# An antibody Fv against a Ligilactobacillus DUF1827 protein

The starting design was an antibody Fv that lay across the strands and adjoining loops of its target, a DUF1827 family protein from an unclassified Ligilactobacillus.

Target: MHLVDVTNSYADQIHRELVTTPLRFIQVYTLGNSLVTHRRGATEDTVAITNRHRPVTPAELAYIREHLFAPTQSPVMARKGATITLTAERCA

Starting design: VH: EVQLVESGGGVVQPGGSLRLSCVASGFTIRNNFINWVRQAPGKGLEWVAFVLIKSNLDYYAESVRGRFTISRDDSKNTVFLQMDSLRPEDTAIYYCAKPGSGVGGRYLLNLLAHWGQGTLVTVSS VL: QSALTQPASVSGSPGQSITISCTGTSSDVEAYDFVSWYRQHPGEAPKAIIFDVSNRPSGISNRFSGSKFGNTASLTISGLQAEDEADYYCAAIDPVVEWLFGGGTKVTVL

Structure prediction before any mutation:
Amino acid sequence: MHLVDVTNSYADQIHRELVTTPLRFIQVYTLGNSLVTHRRGATEDTVAITNRHRPVTPAELAYIREHLFAPTQSPVMARKGATITLTAERCA
Amino acid sequence: EVQLVESGGGVVQPGGSLRLSCVASGFTIRNNFINWVRQAPGKGLEWVAFVLIKSNLDYYAESVRGRFTISRDDSKNTVFLQMDSLRPEDTAIYYCAKPGSGVGGRYLLNLLAHWGQGTLVTVSS
Amino acid sequence: QSALTQPASVSGSPGQSITISCTGTSSDVEAYDFVSWYRQHPGEAPKAIIFDVSNRPSGISNRFSGSKFGNTASLTISGLQAEDEADYYCAAIDPVVEWLFGGGTKVTVL
Repeated sequence: MHLVDVTNSYADQIHRELVTTPLRFIQVYTLGNSLVTHRRGATEDTVAITNRHRPVTPAELAYIREHLFAPTQSPVMARKGATITLTAERCA
Repeated sequence: EVQLVESGGGVVQPGGSLRLSCVASGFTIRNNFINWVRQAPGKGLEWVAFVLIKSNLDYYAESVRGRFTISRDDSKNTVFLQMDSLRPEDTAIYYCAKPGSGVGGRYLLNLLAHWGQGTLVTVSS
Repeated sequence: QSALTQPASVSGSPGQSITISCTGTSSDVEAYDFVSWYRQHPGEAPKAIIFDVSNRPSGISNRFSGSKFGNTASLTISGLQAEDEADYYCAAIDPVVEWLFGGGTKVTVL
């Protein structure tokens, strides 16, 4: 299970450089057949995951917590339909 | 030059179907994000659907989920919106739109930079 | 449940400045700088005029400016001209790349 960054117009580029920057951004990934969107704003990080065919799994959520949030962040989960969002204060 | 051209609009009765086309030029749809946005006569803009073409992932507004389906023809650089079980409230001009490009070829997903001129769908008895 | 709220109309005289407000929630506006603005002349497609709160796409006049305070984003049009008479929409993108549009503001040049 791994994130594939699909935000870039060059579909196969590794996004590692972009994930480590402190810039404000919206990034889109696939995680298997799930869509993952990471919004890093002025004060918050929000990661949303949705799947149109099945519920989002606990394994997918654990993966997101481990790979898209810093260890010092404590994301709060919310659910809207098939979408789960994880929101935390932005880590500087 | 980036262009998007919608077609396939028309008049249909409630419960009917239509298939809209969004033909792209100046970029390849395969590596892009395509949005459908509609506007009822005299009303505001409403987002309808989003597709990430290369991953074959699509997402729909709740008002159309289960009734609208996106498909594509890469050889014609075209995205389709299949609209089934049409209702009078689906009457609108339908636009396709895409994000702009940023530094390093990265999409500006927070900006619908390019819009087609739209195609009118009228659902009435 | 949440919508972006805009005034239904705003008017001004040529050469003046007007401001259009766009109020949302913390998750739509305050916490993020992902508000964009679109102008639509009658019978035409929308055209992007502001993104990321205050940035202008290439080719957009510097008479258009944007700002944000709290849950409210603002579009300011200075040096108002007849061609500015149009509908204006604010927009935000939600966590799953769904677009949320304001109800639109009709600008009238008196």

With each chain numbered sequentially, heavy-chain CDR-H3 formed backbone hydrogen bonds with target Thr7 and Ser9, and heavy-chain Asp58 made a salt bridge with target Arg52. Light-chain CDR-L1 covered the region around target Arg24 and Arg39, while CDR-L3 rested on the strands. All structures and outcomes here were computed, and none was measured in a laboratory.

## CDR-L3 and the strand face

In trial 1, as a result of mutating light-chain Asp94 to Gln and Pro95 to Lys, predicted affinity decreased. The aspartate had only grazed target Arg39, while the proline had rested on target Thr46 and Thr85. No reliable pose emerged, so repulsion from that arginine was only a possibility. The starting design remained the template, the best design so far.

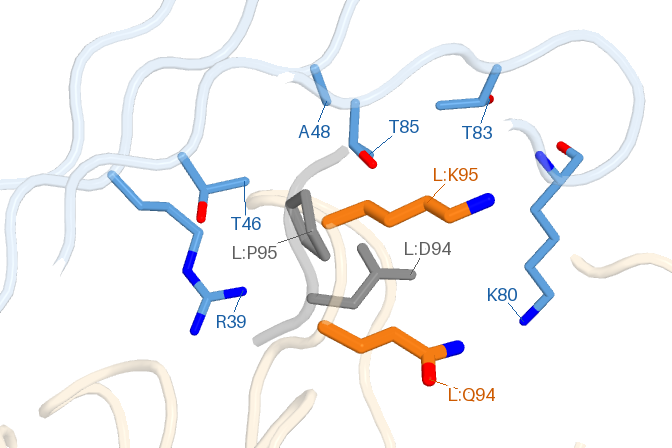
Light-chain Asp94 to Gln and Pro95 to Lys overlaid on the earlier pose, with old side chains gray, new ones orange, and target residues including Arg39, Thr46 and Thr85 blue. Dashes in these pictures mark polar contacts in a single prediction; the text follows the consensus of the predictions, so the two can differ.

Trial 2 changed heavy-chain Tyr107 to Met and light-chain Pro95 to Tyr. What followed was a gain in predicted binding. The methionine preserved the backbone bond with target Thr7. The new tyrosine kept the proline's contacts, reached target Arg39 and Ala48, and bonded through its backbone to target Thr37. Its broad ring may have covered the strands better, though either mutation could have helped. Both entered the template.

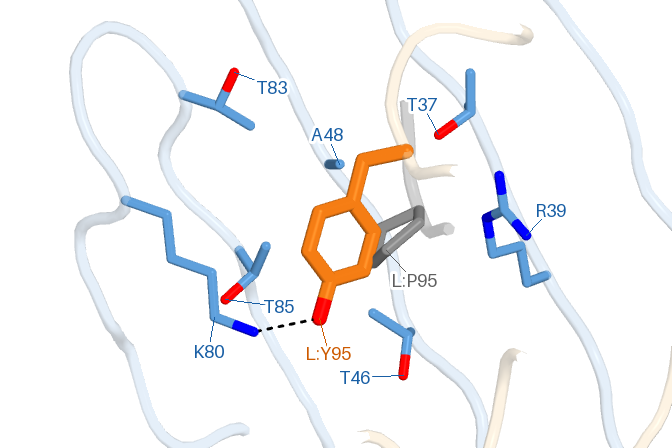
Light-chain Pro95 to Tyr beside target Thr37, Arg39, Thr46, Ala48 and Thr85.

With light-chain Phe34 to Tyr and Val97 to Phe in trial 3, modelled binding appeared greatly diminished. Light-chain Phe34 had nestled among target Arg24, Phe25, Ile26, Arg40 and Gly41, while the valine had brushed target Val28 and Thr37. An added hydroxyl or ring may have crowded these sites, but the variant could not be placed reliably. The template stood.

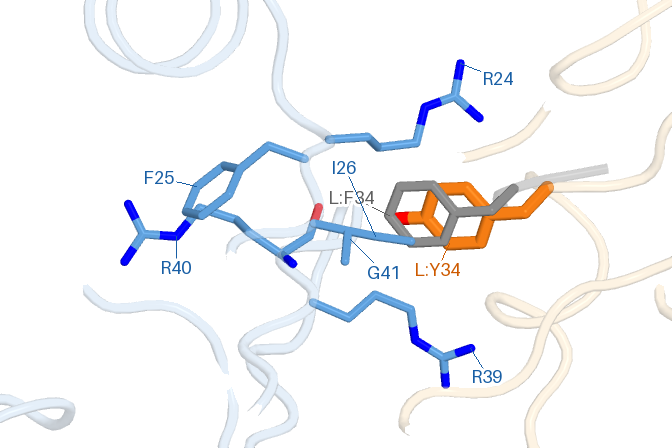
Light-chain Phe34 to Tyr among target Arg24, Phe25, Ile26 and Arg40.

For heavy-chain Phe33 to Leu and light-chain Tyr95 to Arg, in trial 4, the computed effect was unfavorable. The leucine lost touch with target Val28, and the arginine retained only target Thr85 among the tyrosine's partners. As in trial 1, a positive side chain near target Arg39 may have been a poor match. Neither mutation was kept.

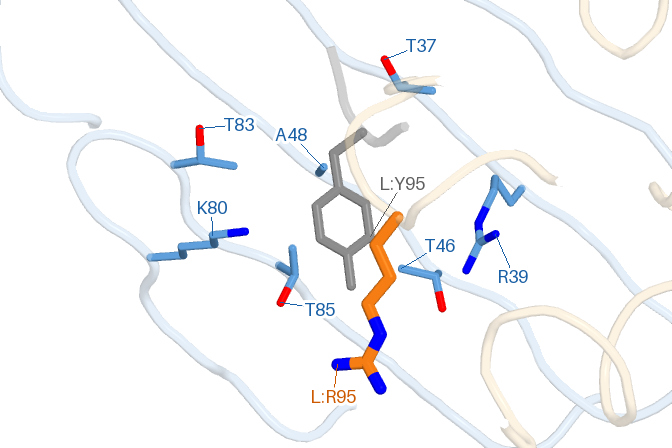
Light-chain Tyr95 to Arg near target Arg39, Thr46 and Thr85.

## The loops under the heavy chain

After trial 5 mutated heavy-chain Tyr59 to Gln and Gly105 to Val, predicted affinity held about level. The glutamine traded packing against target Leu35 and Arg52 for a hydrogen bond to that arginine. The valine bonded through its backbone to target Ser9 and touched target Tyr10. Gains and losses may have cancelled, and the template was unchanged.

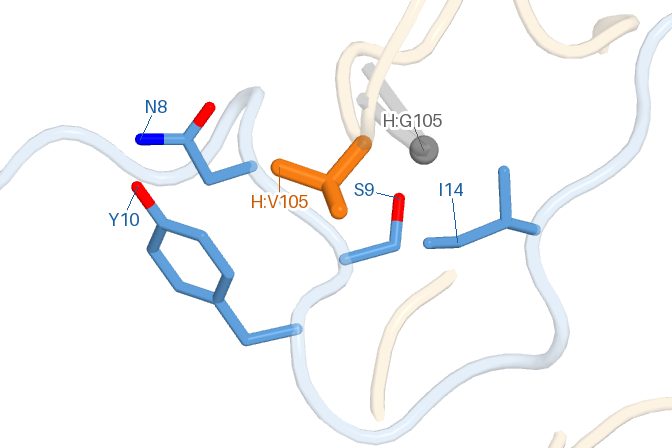
Heavy-chain Gly105 to Val beside target Asn8, Ser9 and Tyr10.

## CDR-L3 over target Val28 and Thr37

Trial 6 changed light-chain Asp94 to Trp and Val97 to Thr. Severe impairment of predicted binding followed. The aspartate's backbone had bonded to target Arg39, and the valine had lain near target Val28 and Thr37. Tryptophan might have distorted the loop, or threonine been too polar, but no dependable pose distinguished these ideas. Both were dropped.

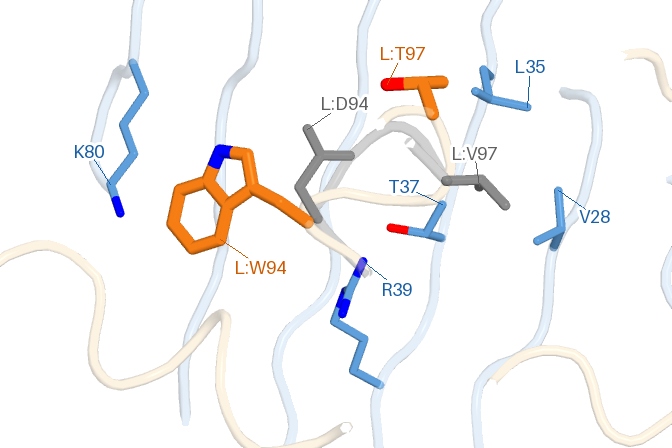
Light-chain Asp94 to Trp and Val97 to Thr overlaid on the earlier pose, near target Val28, Thr37 and Arg39.

In the presence of light-chain Val96 to Ile and Val97 to Leu, in trial 7, modelled binding appeared enhanced. Light-chain position 96 shifted its contact from target Thr50 to Thr83, and the leucine settled against target Val28 and Thr37, which valine had scarcely reached. One extra carbon apiece plausibly closed gaps over the strands. The pair joined the template.

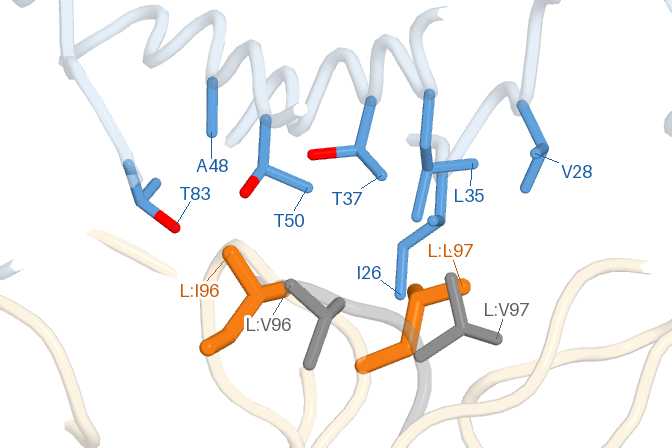
Light-chain Val96 to Ile and Val97 to Leu over target Val28, Thr37, Thr50 and Thr83.

## CDR-L1 beside target Arg39 and Glu44

For trial 8, light-chain Tyr32 to Asn and Asp94 to Trp, the computed effect was strongly unfavorable. The tyrosine had lain along target Arg39, Arg40 and Gly41 and hydrogen-bonded to target Glu44 and Thr46, a span asparagine could hardly match. The aspartate had merely skimmed target Arg39, yet tryptophan there again coincided with an unreliable pose, so either mutation could have been responsible. The template stayed.

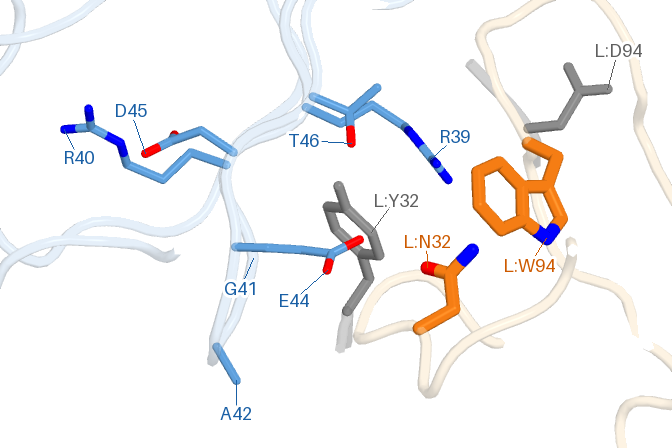
Light-chain Tyr32 to Asn and Asp94 to Trp overlaid on the earlier pose, near target Arg39, Glu44 and Thr46.

In trial 9, as a result of light-chain Glu30 to Ser and Ala31 to Leu, predicted affinity increased. The glutamate had made no lasting contact, whereas serine hydrogen-bonded to target Glu44. Light-chain position 31 exchanged a backbone bond with target Ala42 for one to target Arg39. Removing a negative charge near target Glu44 may have helped, although light-chain Asp28 now approached it and some bonds elsewhere were lost. Both mutations were carried forward.

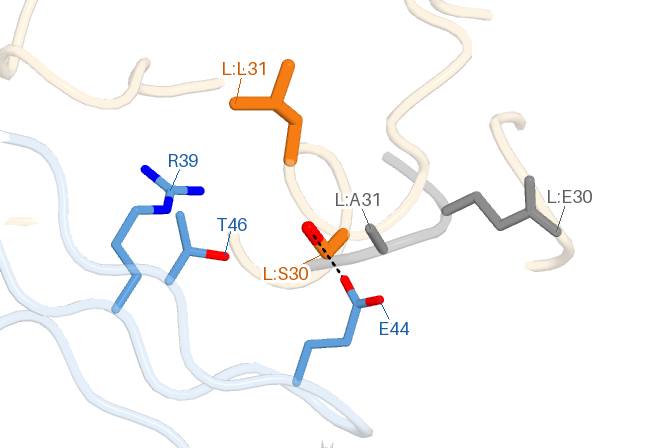
Light-chain Glu30 to Ser and Ala31 to Leu near target Arg39, Glu44 and Thr46, with the old binder overlaid on the new pose.

## The strand face and its flanking loops

Trial 10 changed heavy-chain Arg106 to Trp and light-chain Leu97 to Tyr. A large loss of predicted binding followed. The arginine had only brushed target Thr7, Asn8 and Gln27, while the leucine had fitted against target Val28 and Thr37. As in trial 3, a ring at light-chain position 97 accompanied an uncertain pose, suggesting limited room. The template was retained.

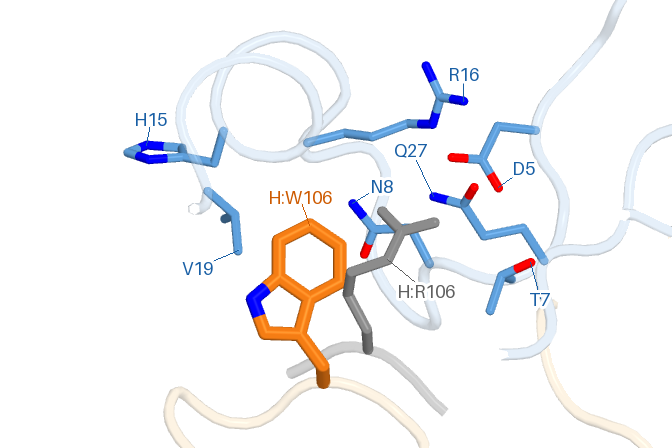
Heavy-chain Arg106 to Trp overlaid on the earlier pose, near target Thr7, Asn8 and Gln27.

With heavy-chain Phe33 to Ile and light-chain Phe34 to Leu in trial 11, modelled binding appeared stronger. The isoleucine gave up target Val28, and the leucine kept only target Arg24, Ile26 and Arg39, so local contacts did not explain the gain. Smaller side chains may have let neighbors settle: light-chain Asp52 and Ile93 now met target Arg24 and Ile26, respectively, and the backbone of light-chain Ser30 bonded to target Arg39. This became the template.

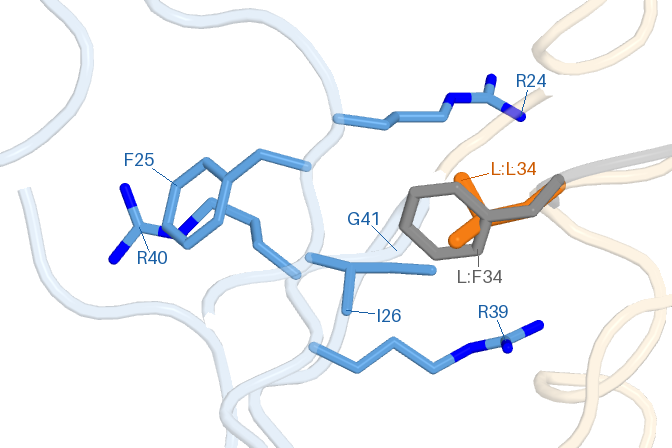
Light-chain Phe34 to Leu among target Arg24, Ile26 and Arg39.

For heavy-chain Tyr59 to Trp and light-chain Leu31 to Asp, in trial 12, the computed effect was highly unfavorable. Tryptophan kept target Thr50 and Arg52 but exchanged target Leu35 for Asn51. Aspartate lost the backbone bond to target Arg39, and light-chain Ser30 lost its bonds to target Arg39 and Glu44. Renewed negative charge may have unsettled CDR-L1. Neither mutation was adopted.

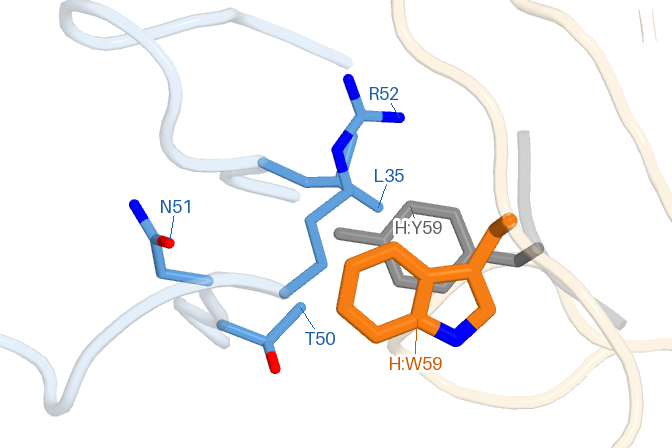
Heavy-chain Tyr59 to Trp beside target Leu35, Thr50, Asn51 and Arg52.

When trial 13 mutated light-chain Leu34 to Phe and Tyr95 to Gly, predicted affinity fell. Phenylalanine recovered its former contacts. Glycine kept the backbone bond to target Thr37 but had no side chain to cover target Arg39, Thr46 and Thr85. This suggested that the tyrosine ring mattered, though the restored phenylalanine could also have hurt. The template was unchanged.

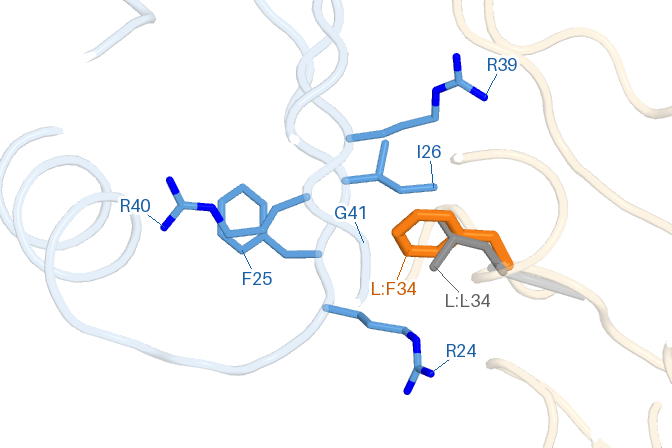
Light-chain Leu34 to Phe among target Arg24, Phe25, Ile26 and Arg39.

## The heavy chain around target Thr7 and Leu35

Trial 14 changed heavy-chain Arg106 to Leu and light-chain Asp52 to Ile. What followed was a steep drop in predicted binding. Leucine lost the packing against target Asn8, while isoleucine still touched target Arg24 but could not complement its charge. The pose shifted, and the CDR-H3 backbone bonds to target Thr7 and Ser9 disappeared, a likely source of the loss. Both mutations were discarded.

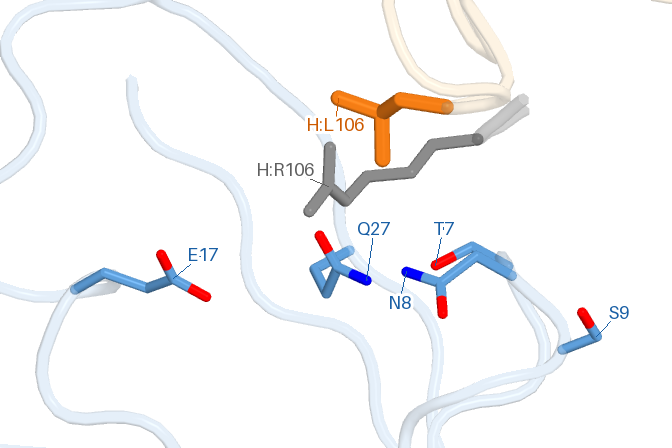
Heavy-chain Arg106 to Leu near target Thr7, Asn8, Ser9 and Gln27.

In the presence of heavy-chain Leu52 to Tyr and Met107 to Gln, in trial 15, modelled binding appeared much weaker. The leucine had leaned on target Val6, and the methionine had packed against and backbone-bonded with target Thr7. More polar side chains may have suited these contacts poorly, but no trustworthy pose confirmed it. The template stood.

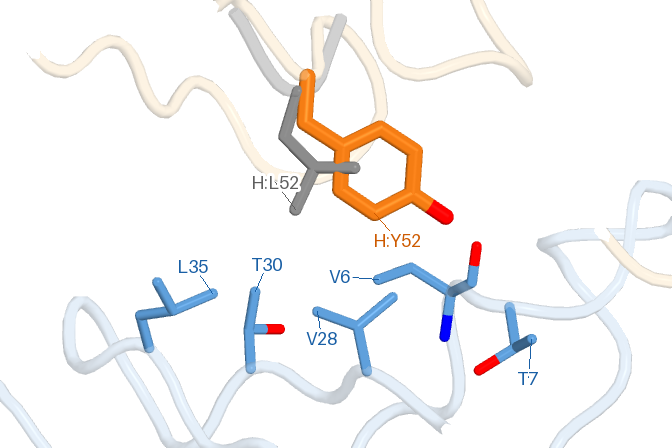
Heavy-chain Leu52 to Tyr overlaid on the earlier pose, near target Val6, Thr7 and Val28.

For trial 16, heavy-chain Leu57 to Ile and Asn110 to Ser, the computed effect was roughly neutral. Isoleucine preserved the contact with target Leu35. Serine lost a hydrogen bond to the backbone of target Arg24, which apparently mattered little or was offset. Neither mutation was kept.

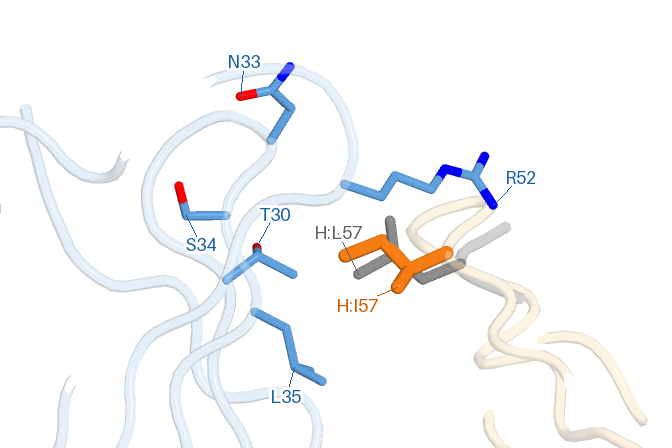
Heavy-chain Leu57 to Ile beside target Thr30, Leu35 and Arg52.

## The whole interface

The best design was the template from trial 11, predicted to be far better than the start. Its mutations left Ile33 and Met107 in the heavy chain and Ser30, Leu31, Leu34, Tyr95, Ile96 and Leu97 in the light chain.

Final design: VH: EVQLVESGGGVVQPGGSLRLSCVASGFTIRNNIINWVRQAPGKGLEWVAFVLIKSNLDYYAESVRGRFTISRDDSKNTVFLQMDSLRPEDTAIYYCAKPGSGVGGRMLLNLLAHWGQGTLVTVSS VL: QSALTQPASVSGSPGQSITISCTGTSSDVSLYDLVSWYRQHPGEAPKAIIFDVSNRPSGISNRFSGSKFGNTASLTISGLQAEDEADYYCAAIDYILEWLFGGGTKVTVL

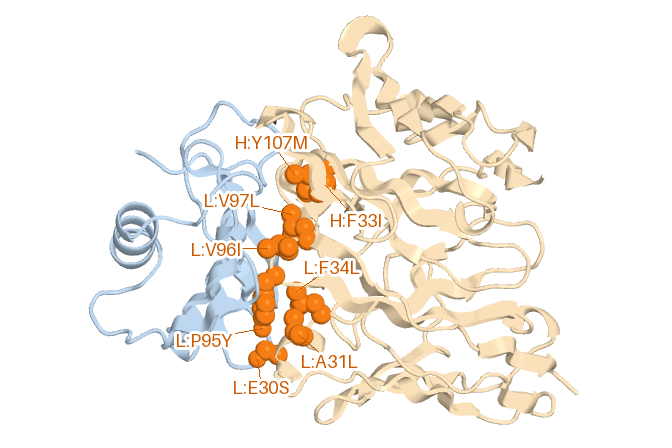
The final complex, with the target pale blue, the binder pale orange and side chains differing from the start as orange spheres.

Because mutations came in pairs, preferences at single positions remained inferences. Over the target's strands, the predictions favored tyrosine at light-chain 95 and medium-sized aliphatic side chains at light-chain 34, 96 and 97. Beside target Arg39 and Glu44, they favored a small hydrogen-bonding residue at light-chain 30, an uncharged one at 31, and retention of light-chain Tyr32 and Asp94. The favored designs also kept heavy-chain Leu52 against target Val6, heavy-chain Asp58 paired with target Arg52, and the backbone of heavy-chain Met107 bonded to target Thr7.

The predictions disfavored variants with positive charge or glycine at light-chain 95, rings at light-chain 97, tryptophan at light-chain 94, or an acid at light-chain 31. They also disfavored those with hydrophobic replacements for heavy-chain Arg106, even though that residue made little contact with the target.